Researcher: The target is a DUF3168 domain-containing protein from Gammaproteobacteria: MADPSVALQIALYQHLTAALTVPVFDSVPECTPYPYVVIDSEIASNASPLSGKKREDRLLYLSVWSDYQGQTEVKRINAEIAEAMDGIKLPLSTGRSVAVRVLRTSSNREPDGRTYMGAVTLRIITQH

The starting antibody Fv, numbered sequentially along each chain, is: VH: QVQLQESGPGLVKPSQTLSLTCSFSGFSLSAATIAVGWIRQPSGKGLEWLAYIFYLDVKSYNPSLKSRLTISKDTSKNQVSLKITSVTAADTAVYFCARLDQRIPYYWGQGTLVTVSS VL: DIQMTQSTSSLSASVGDRVTITCRASQRISTYLAWYQQKPGKAVKLLIYYAKNLQSGVPSRFSGSGSGTDYTLTISSLQQEDFATYFCQQALSDRLTFGQGTKLEIK

A model of the two together, with the target as the first chain:
Amino acid sequence: MADPSVALQIALYQHLTAALTVPVFDSVPECTPYPYVVIDSEIASNASPLSGKKREDRLLYLSVWSDYQGQTEVKRINAEIAEAMDGIKLPLSTGRSVAVRVLRTSSNREPDGRTYMGAVTLRIITQH
Amino acid sequence: QVQLQESGPGLVKPSQTLSLTCSFSGFSLSAATIAVGWIRQPSGKGLEWLAYIFYLDVKSYNPSLKSRLTISKDTSKNQVSLKITSVTAADTAVYFCARLDQRIPYYWGQGTLVTVSS
Amino acid sequence: DIQMTQSTSSLSASVGDRVTITCRASQRISTYLAWYQQKPGKAVKLLIYYAKNLQSGVPSRFSGSGSGTDYTLTISSLQQEDFATYFCQQALSDRLTFGQGTKLEIK
């Protein structure tokens, strides 16, 4: 069974695009206006039993970008992501079940003083 | 070259189910960001989005019509289908299929007229 | 839902004229706006995406502008083939909505 990382990226993109009130990107096109969500980075850790199917505990990082003055827009979008993702099963191209949990959210003003970034960390268990 | 073509029954009686098929070429529904969807236009009126579908069967429906709509795909045939149940005269329209990227329908079919009449 | 309003349903103009078509959103859409051209019996054609970006193959006489809730499509020197109906569409949310359309007619 192929590693699910690519299938997971596609499934996240399509699910979030259908669920959120703002656009979602894996790679942000040139001249894209704020606000938007980016599917950023993934850390996969081995959680496999000694025998049986391979299991990985994945941390996925989503970022939210805004130029609205203040933190309310990024906080609202963080909450949308959490509502869309927490506790769901995310179908993969291989048909395997995926457990999803929202671990944390955060929001910050960027060093330029005009851009705000939200962040949502997902924990996703995959089996292949 | 991207092309989409709608096919439908032309005439449907009230209370029946309207079935539409979009056949497309020049792209595959297997790309991550690509969706195919349906938009309709009653005569002399504006455009109304109905539904779209992704490769992984992720679907979005217009909530005002959701209970009557079913969108499905056949990836091997490059086809996307839409069913609308319990049709009335209000469902008389030109129906378009379109390829969407980032919620923008970049490519449209020519449209097919469906008339609901006894 | 985000309502898109094109207050003018019909415009008359002559070849060579500069034409402006307007579109208003019921809430801020942050330049997530597209413009389309529709002619009878033909596929709808995308002209402008993200409020101001010209789609490939579209003549440079078309341009878009606006921000917040108010957007415009401009045709700098109208040609015979430009007589059509023009629609705006918001691309911010997953619940796609379109303006009612503005029909551009020959004077």

Modeller: Every structure and outcome here comes from computational prediction rather than measurement.

Researcher: Heavy A32 touches target I10 and hydrogen-bonds through its backbone to Q14; heavy R103 bonds to the target backbone at T17, L20 and V22. How does affinity respond to heavy A32L with R103F?

Modeller: Predicted affinity falls, so the start remains the baseline. No reliable bound arrangement emerges. Phenylalanine cannot make arginine's hydrogen bonds, and leucine may crowd the target helix; either could be responsible.

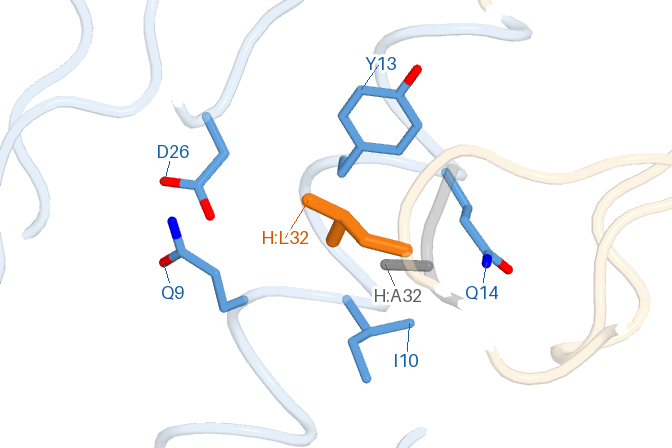
Heavy A32L, old side chain gray and new orange, with target residues including I10 and Q14 in blue. Only one of the repeated predictions is pictured each time, with dashes for its possible hydrogen bonds; the text counts only contacts that most of the models share.

Researcher: Light D94 grazes target residues T17 to L20. Would light D94P tighten or loosen the grip?

Modeller: Tighten it, by prediction, and the change is kept. Proline rests against target L20 and T21, where a compact nonpolar ring probably fits better than a charge.

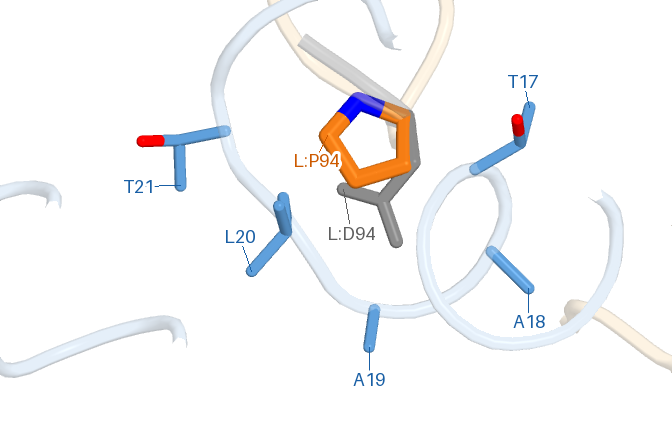
Light D94P beside target T17 through T21.

Researcher: Heavy S60 hardly reaches target A18. How would heavy S60V fare against the baseline?

Modeller: Likely better, so it carries forward. Valine and light P94 both settle against target A18, suggesting a small hydrophobic cluster. Heavy R103 gains packing with target T17, while heavy Q102 loses its bond to target V24.

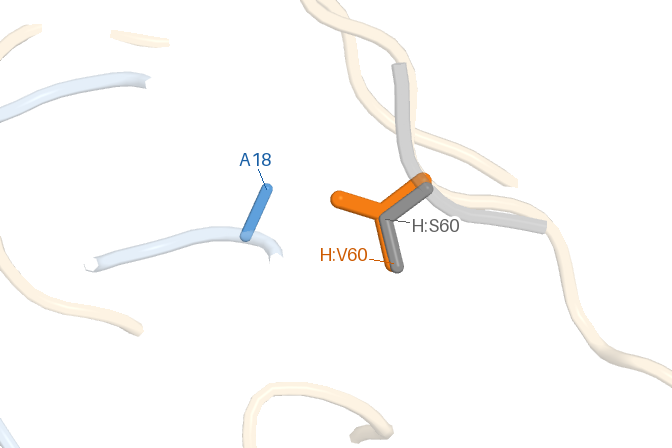
Heavy S60V beside target A18.

Researcher: Heavy F54 lies against target Q14 and T17. Does heavy F54N make a weaker binder?

Modeller: Yes, far weaker in the prediction, and it is dropped. The antibody cannot be placed with confidence. A small polar amide presumably cannot replace the ring's broad cover of the helix.

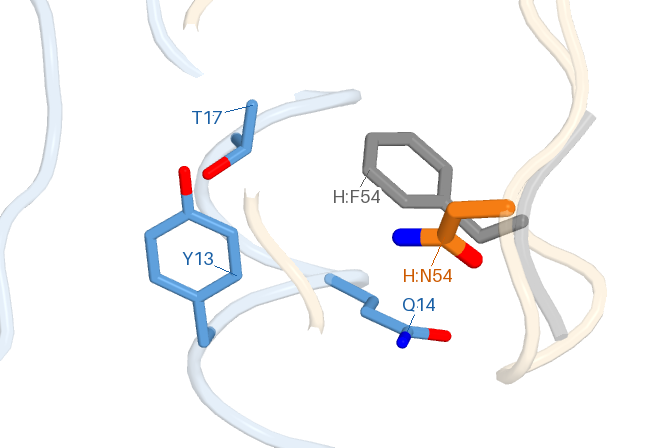
Heavy F54N, laid onto the earlier design's pose, near target Y13, Q14 and T17.

Researcher: Heavy T33 contacts target Y13. Would heavy T33P outcompete the baseline?

Modeller: No, it is expected to lose. Proline still meets target Y13, but heavy A32 loses target I10 and Q14, and heavy R103 its packing with target T17. Proline's constrained backbone may reshape its loop.

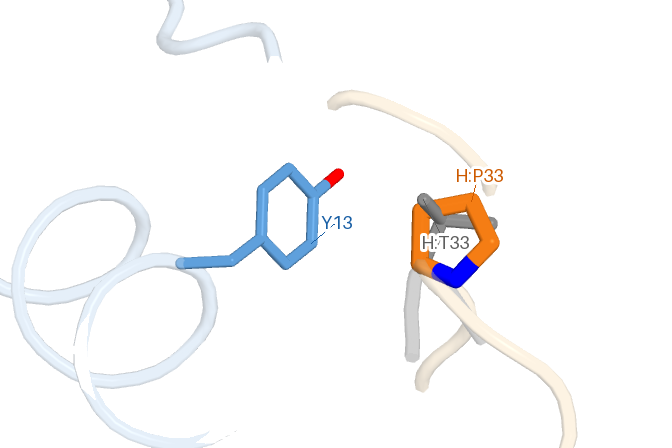
Heavy T33P beside target Y13.

Researcher: Light Y32 sits against target P23 and P33 and hydrogen-bonds to the backbone of P33 and P35. What does light Y32E do to affinity?

Modeller: Predicted affinity drops, so tyrosine stays. Glutamate keeps only target P23. Losing the ring and its bonds probably outweighs the contacts regained by heavy Q102 with target V24 and light P94 with target T21.

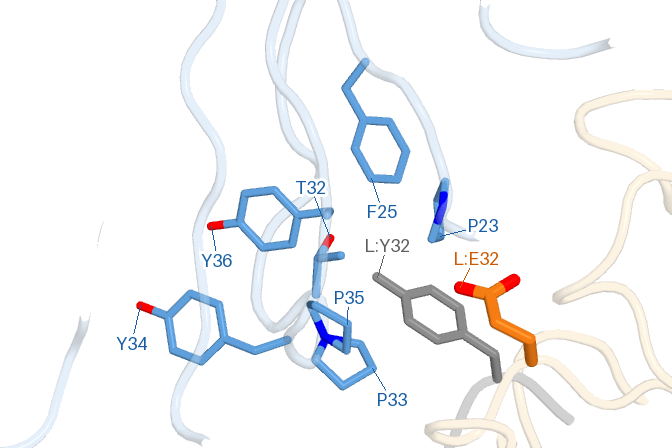
Light Y32E near target P23, P33 and P35.

Researcher: Light P94 now rests on target A18 and L20. Would light P94F tighten or loosen the hold?

Modeller: The modelled hold loosens, and proline remains. Phenylalanine touches target A18 and A19 but leaves L20, suggesting that shape or loop rigidity matters beyond hydrophobicity.

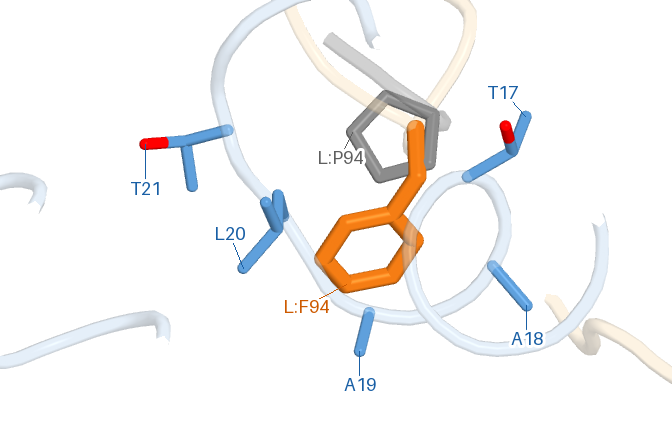
Light P94F near target A18, A19 and L20.

Researcher: Light T31 only brushes target P33. How would a binder carrying light T31G compare?

Modeller: It is predicted to do better and becomes the baseline. Glycine also just brushes target P33; light Y50 gains target T32, while light R28 loses its salt bridge to target D67. Removing the side chain may let neighbouring loops settle.

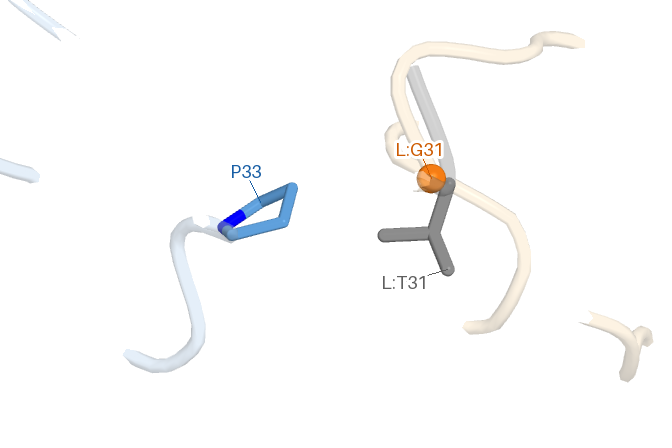
Light T31G beside target P33.

Researcher: Heavy Y55 scarcely contacts target Q14. Does heavy Y55S weaken binding?

Modeller: No, predicted binding is about unchanged, and the baseline stands. Serine hydrogen-bonds to target Q14, and light R28 regains target D67. These polar contacts may only repay the cost of displacing water.

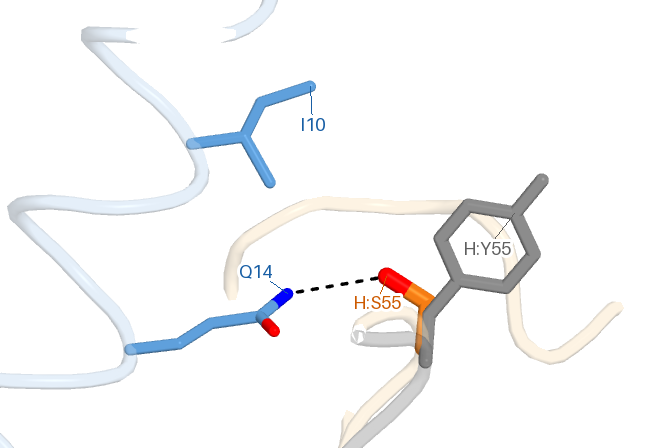
Heavy Y55S near target I10 and Q14.

Researcher: This round pairs heavy D101I with light N53I. The aspartate skims target Y13, and the asparagine target E30 and C31. Would the pair outcompete the baseline?

Modeller: Yes, it is expected to, and both are kept. Light I53 leans on target C31, heavy I101 has no persistent target contact, and heavy Q102 gains packing with target T17 and P23 plus a hydrogen bond to T17. Either nonpolar contact or a repositioned heavy loop could explain it.

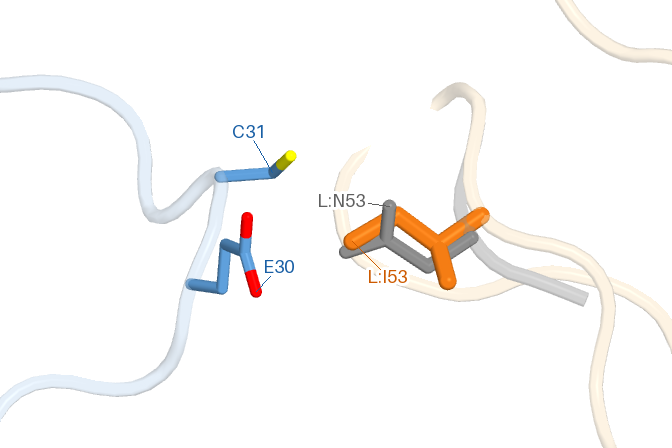
Light N53I beside target E30 and C31.

Researcher: Light I53 meets target C31, and light L92 target V22. Describe the effect of light I53M with L92Y.

Modeller: Predicted affinity falls, and neither is retained. Methionine keeps target C31, while tyrosine spans target T21, V22 and P35. The contacts do not explain the decline.

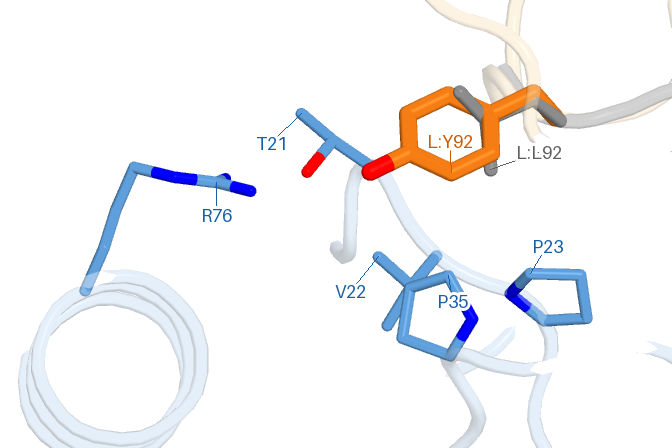
Light L92Y near target T21, V22 and P35.

Researcher: Heavy T33 touches target Y13, and heavy V58 target Q14. Would heavy T33D with V58I tighten or loosen the grip?

Modeller: Neither, by prediction, so the baseline holds. Aspartate keeps target Y13 and isoleucine adds target H15 and P91, but light R28 loses its salt bridge to target E73. Gains and losses may cancel.

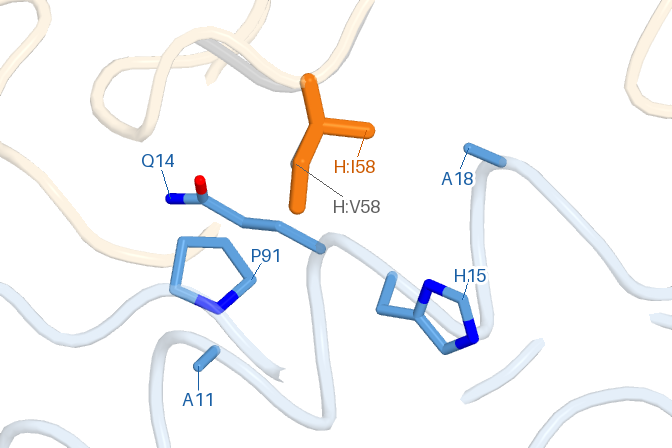
Heavy V58I near target Q14, H15 and P91.

Researcher: Light Y32 now contacts target P23, T32, P33 and P35, with its hydrogen bonds intact. How would light Y32M fare?

Modeller: Likely worse than the baseline, so it is set aside. Methionine reaches target P23 and P33 without those bonds, and light Y50 loses target T32. Together with glutamate, this suggests the proline-rich patch prefers tyrosine's ring and hydroxyl.

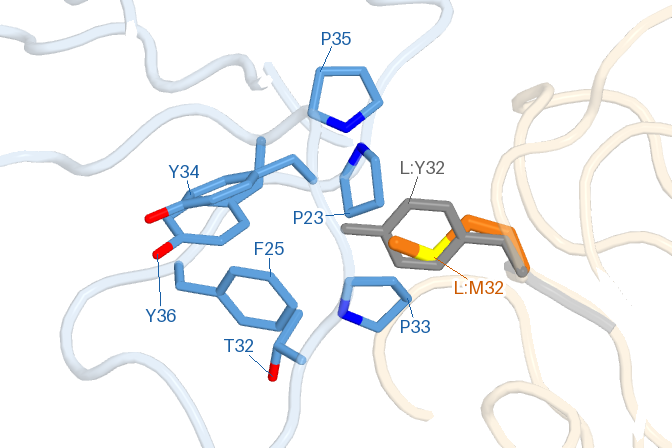
Light Y32M near target P23, T32, P33 and P35.

Researcher: Heavy L56 nestles among target I10, A11, Q14 and S93, its backbone bonding to Q14; light A91 grazes target P23. Does heavy L56T with light A91F weaken the binder?

Modeller: Yes, predicted binding is much weaker, and both are discarded. Threonine contacts only target Q14, adding a hydrogen bond, and phenylalanine finds no lasting target partner. Heavy Q102 loses target T17 and P23. Lost hydrophobic cover, added bulk or both may be responsible.

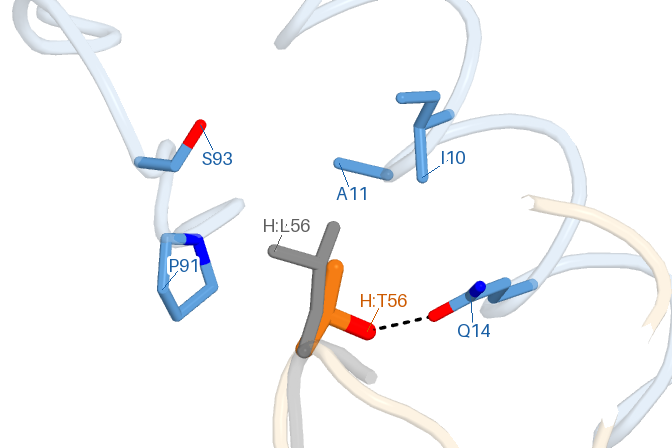
Heavy L56T near target I10, A11, Q14 and S93.

Researcher: Heavy A32 engages target I10 and Q14, and light P94 target A18 and L20. Would heavy A32S with light P94S outcompete the baseline?

Modeller: No, it is predicted to lose. Heavy S32 preserves alanine's contacts; light S94 touches target A18 and bonds to its backbone but gives up L20. Losing proline is a plausible cause, though this round does not isolate it.

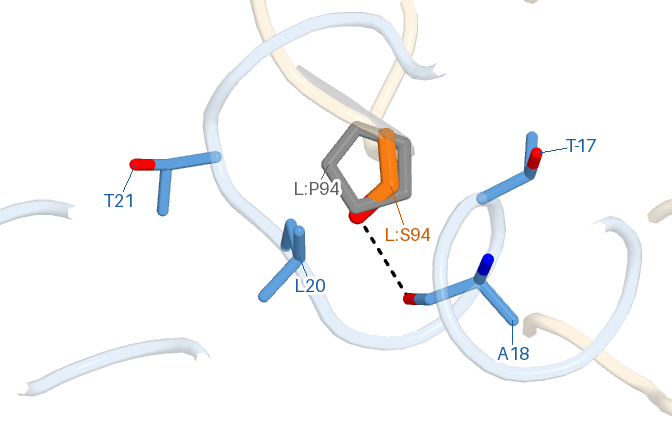
Light P94S near target A18 and L20.

Researcher: Which design is best overall?

Modeller: The one with heavy S60V and D101I and light T31G, N53I and D94P, predicted to be far better than the start, with a confidently modelled interface: VH: QVQLQESGPGLVKPSQTLSLTCSFSGFSLSAATIAVGWIRQPSGKGLEWLAYIFYLDVKVYNPSLKSRLTISKDTSKNQVSLKITSVTAADTAVYFCARLIQRIPYYWGQGTLVTVSS VL: DIQMTQSTSSLSASVGDRVTITCRASQRISGYLAWYQQKPGKAVKLLIYYAKILQSGVPSRFSGSGSGTDYTLTISSLQQEDFATYFCQQALSPRLTFGQGTKLEIK

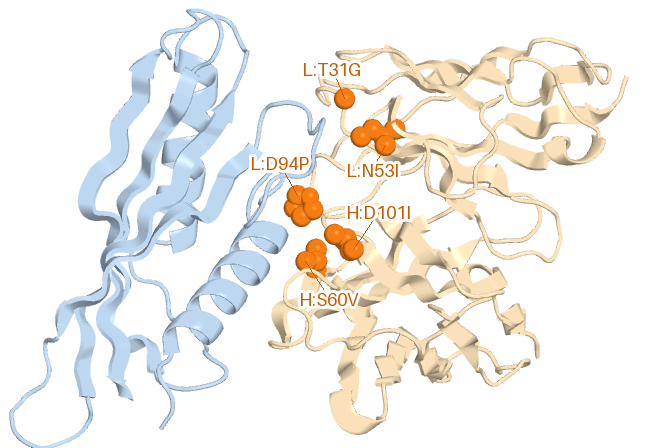
The final complex, target pale blue and binder pale orange, with side chains that differ from the start as orange spheres.

Researcher: What does this target want from a binder?

Modeller: The predictions favor nonpolar cover along the target helix from I10 to A18: aromatic heavy F54, aliphatic heavy L56 and V60, and compact light P94. Heavy Q102 and R103 supply hydrogen bonds, many to the target backbone. On the target loops, the favored design uses light Y32's ring and hydroxyl against the prolines, glycine at light 31, and aliphatic light I53 and L92.

The predictions disfavor replacing the rings at heavy 54 or light 32, putting proline at heavy 33, or removing it from light 94. Paired changes also caution against giving up heavy L56 or R103, and extra contacts alone do not ensure better predicted binding.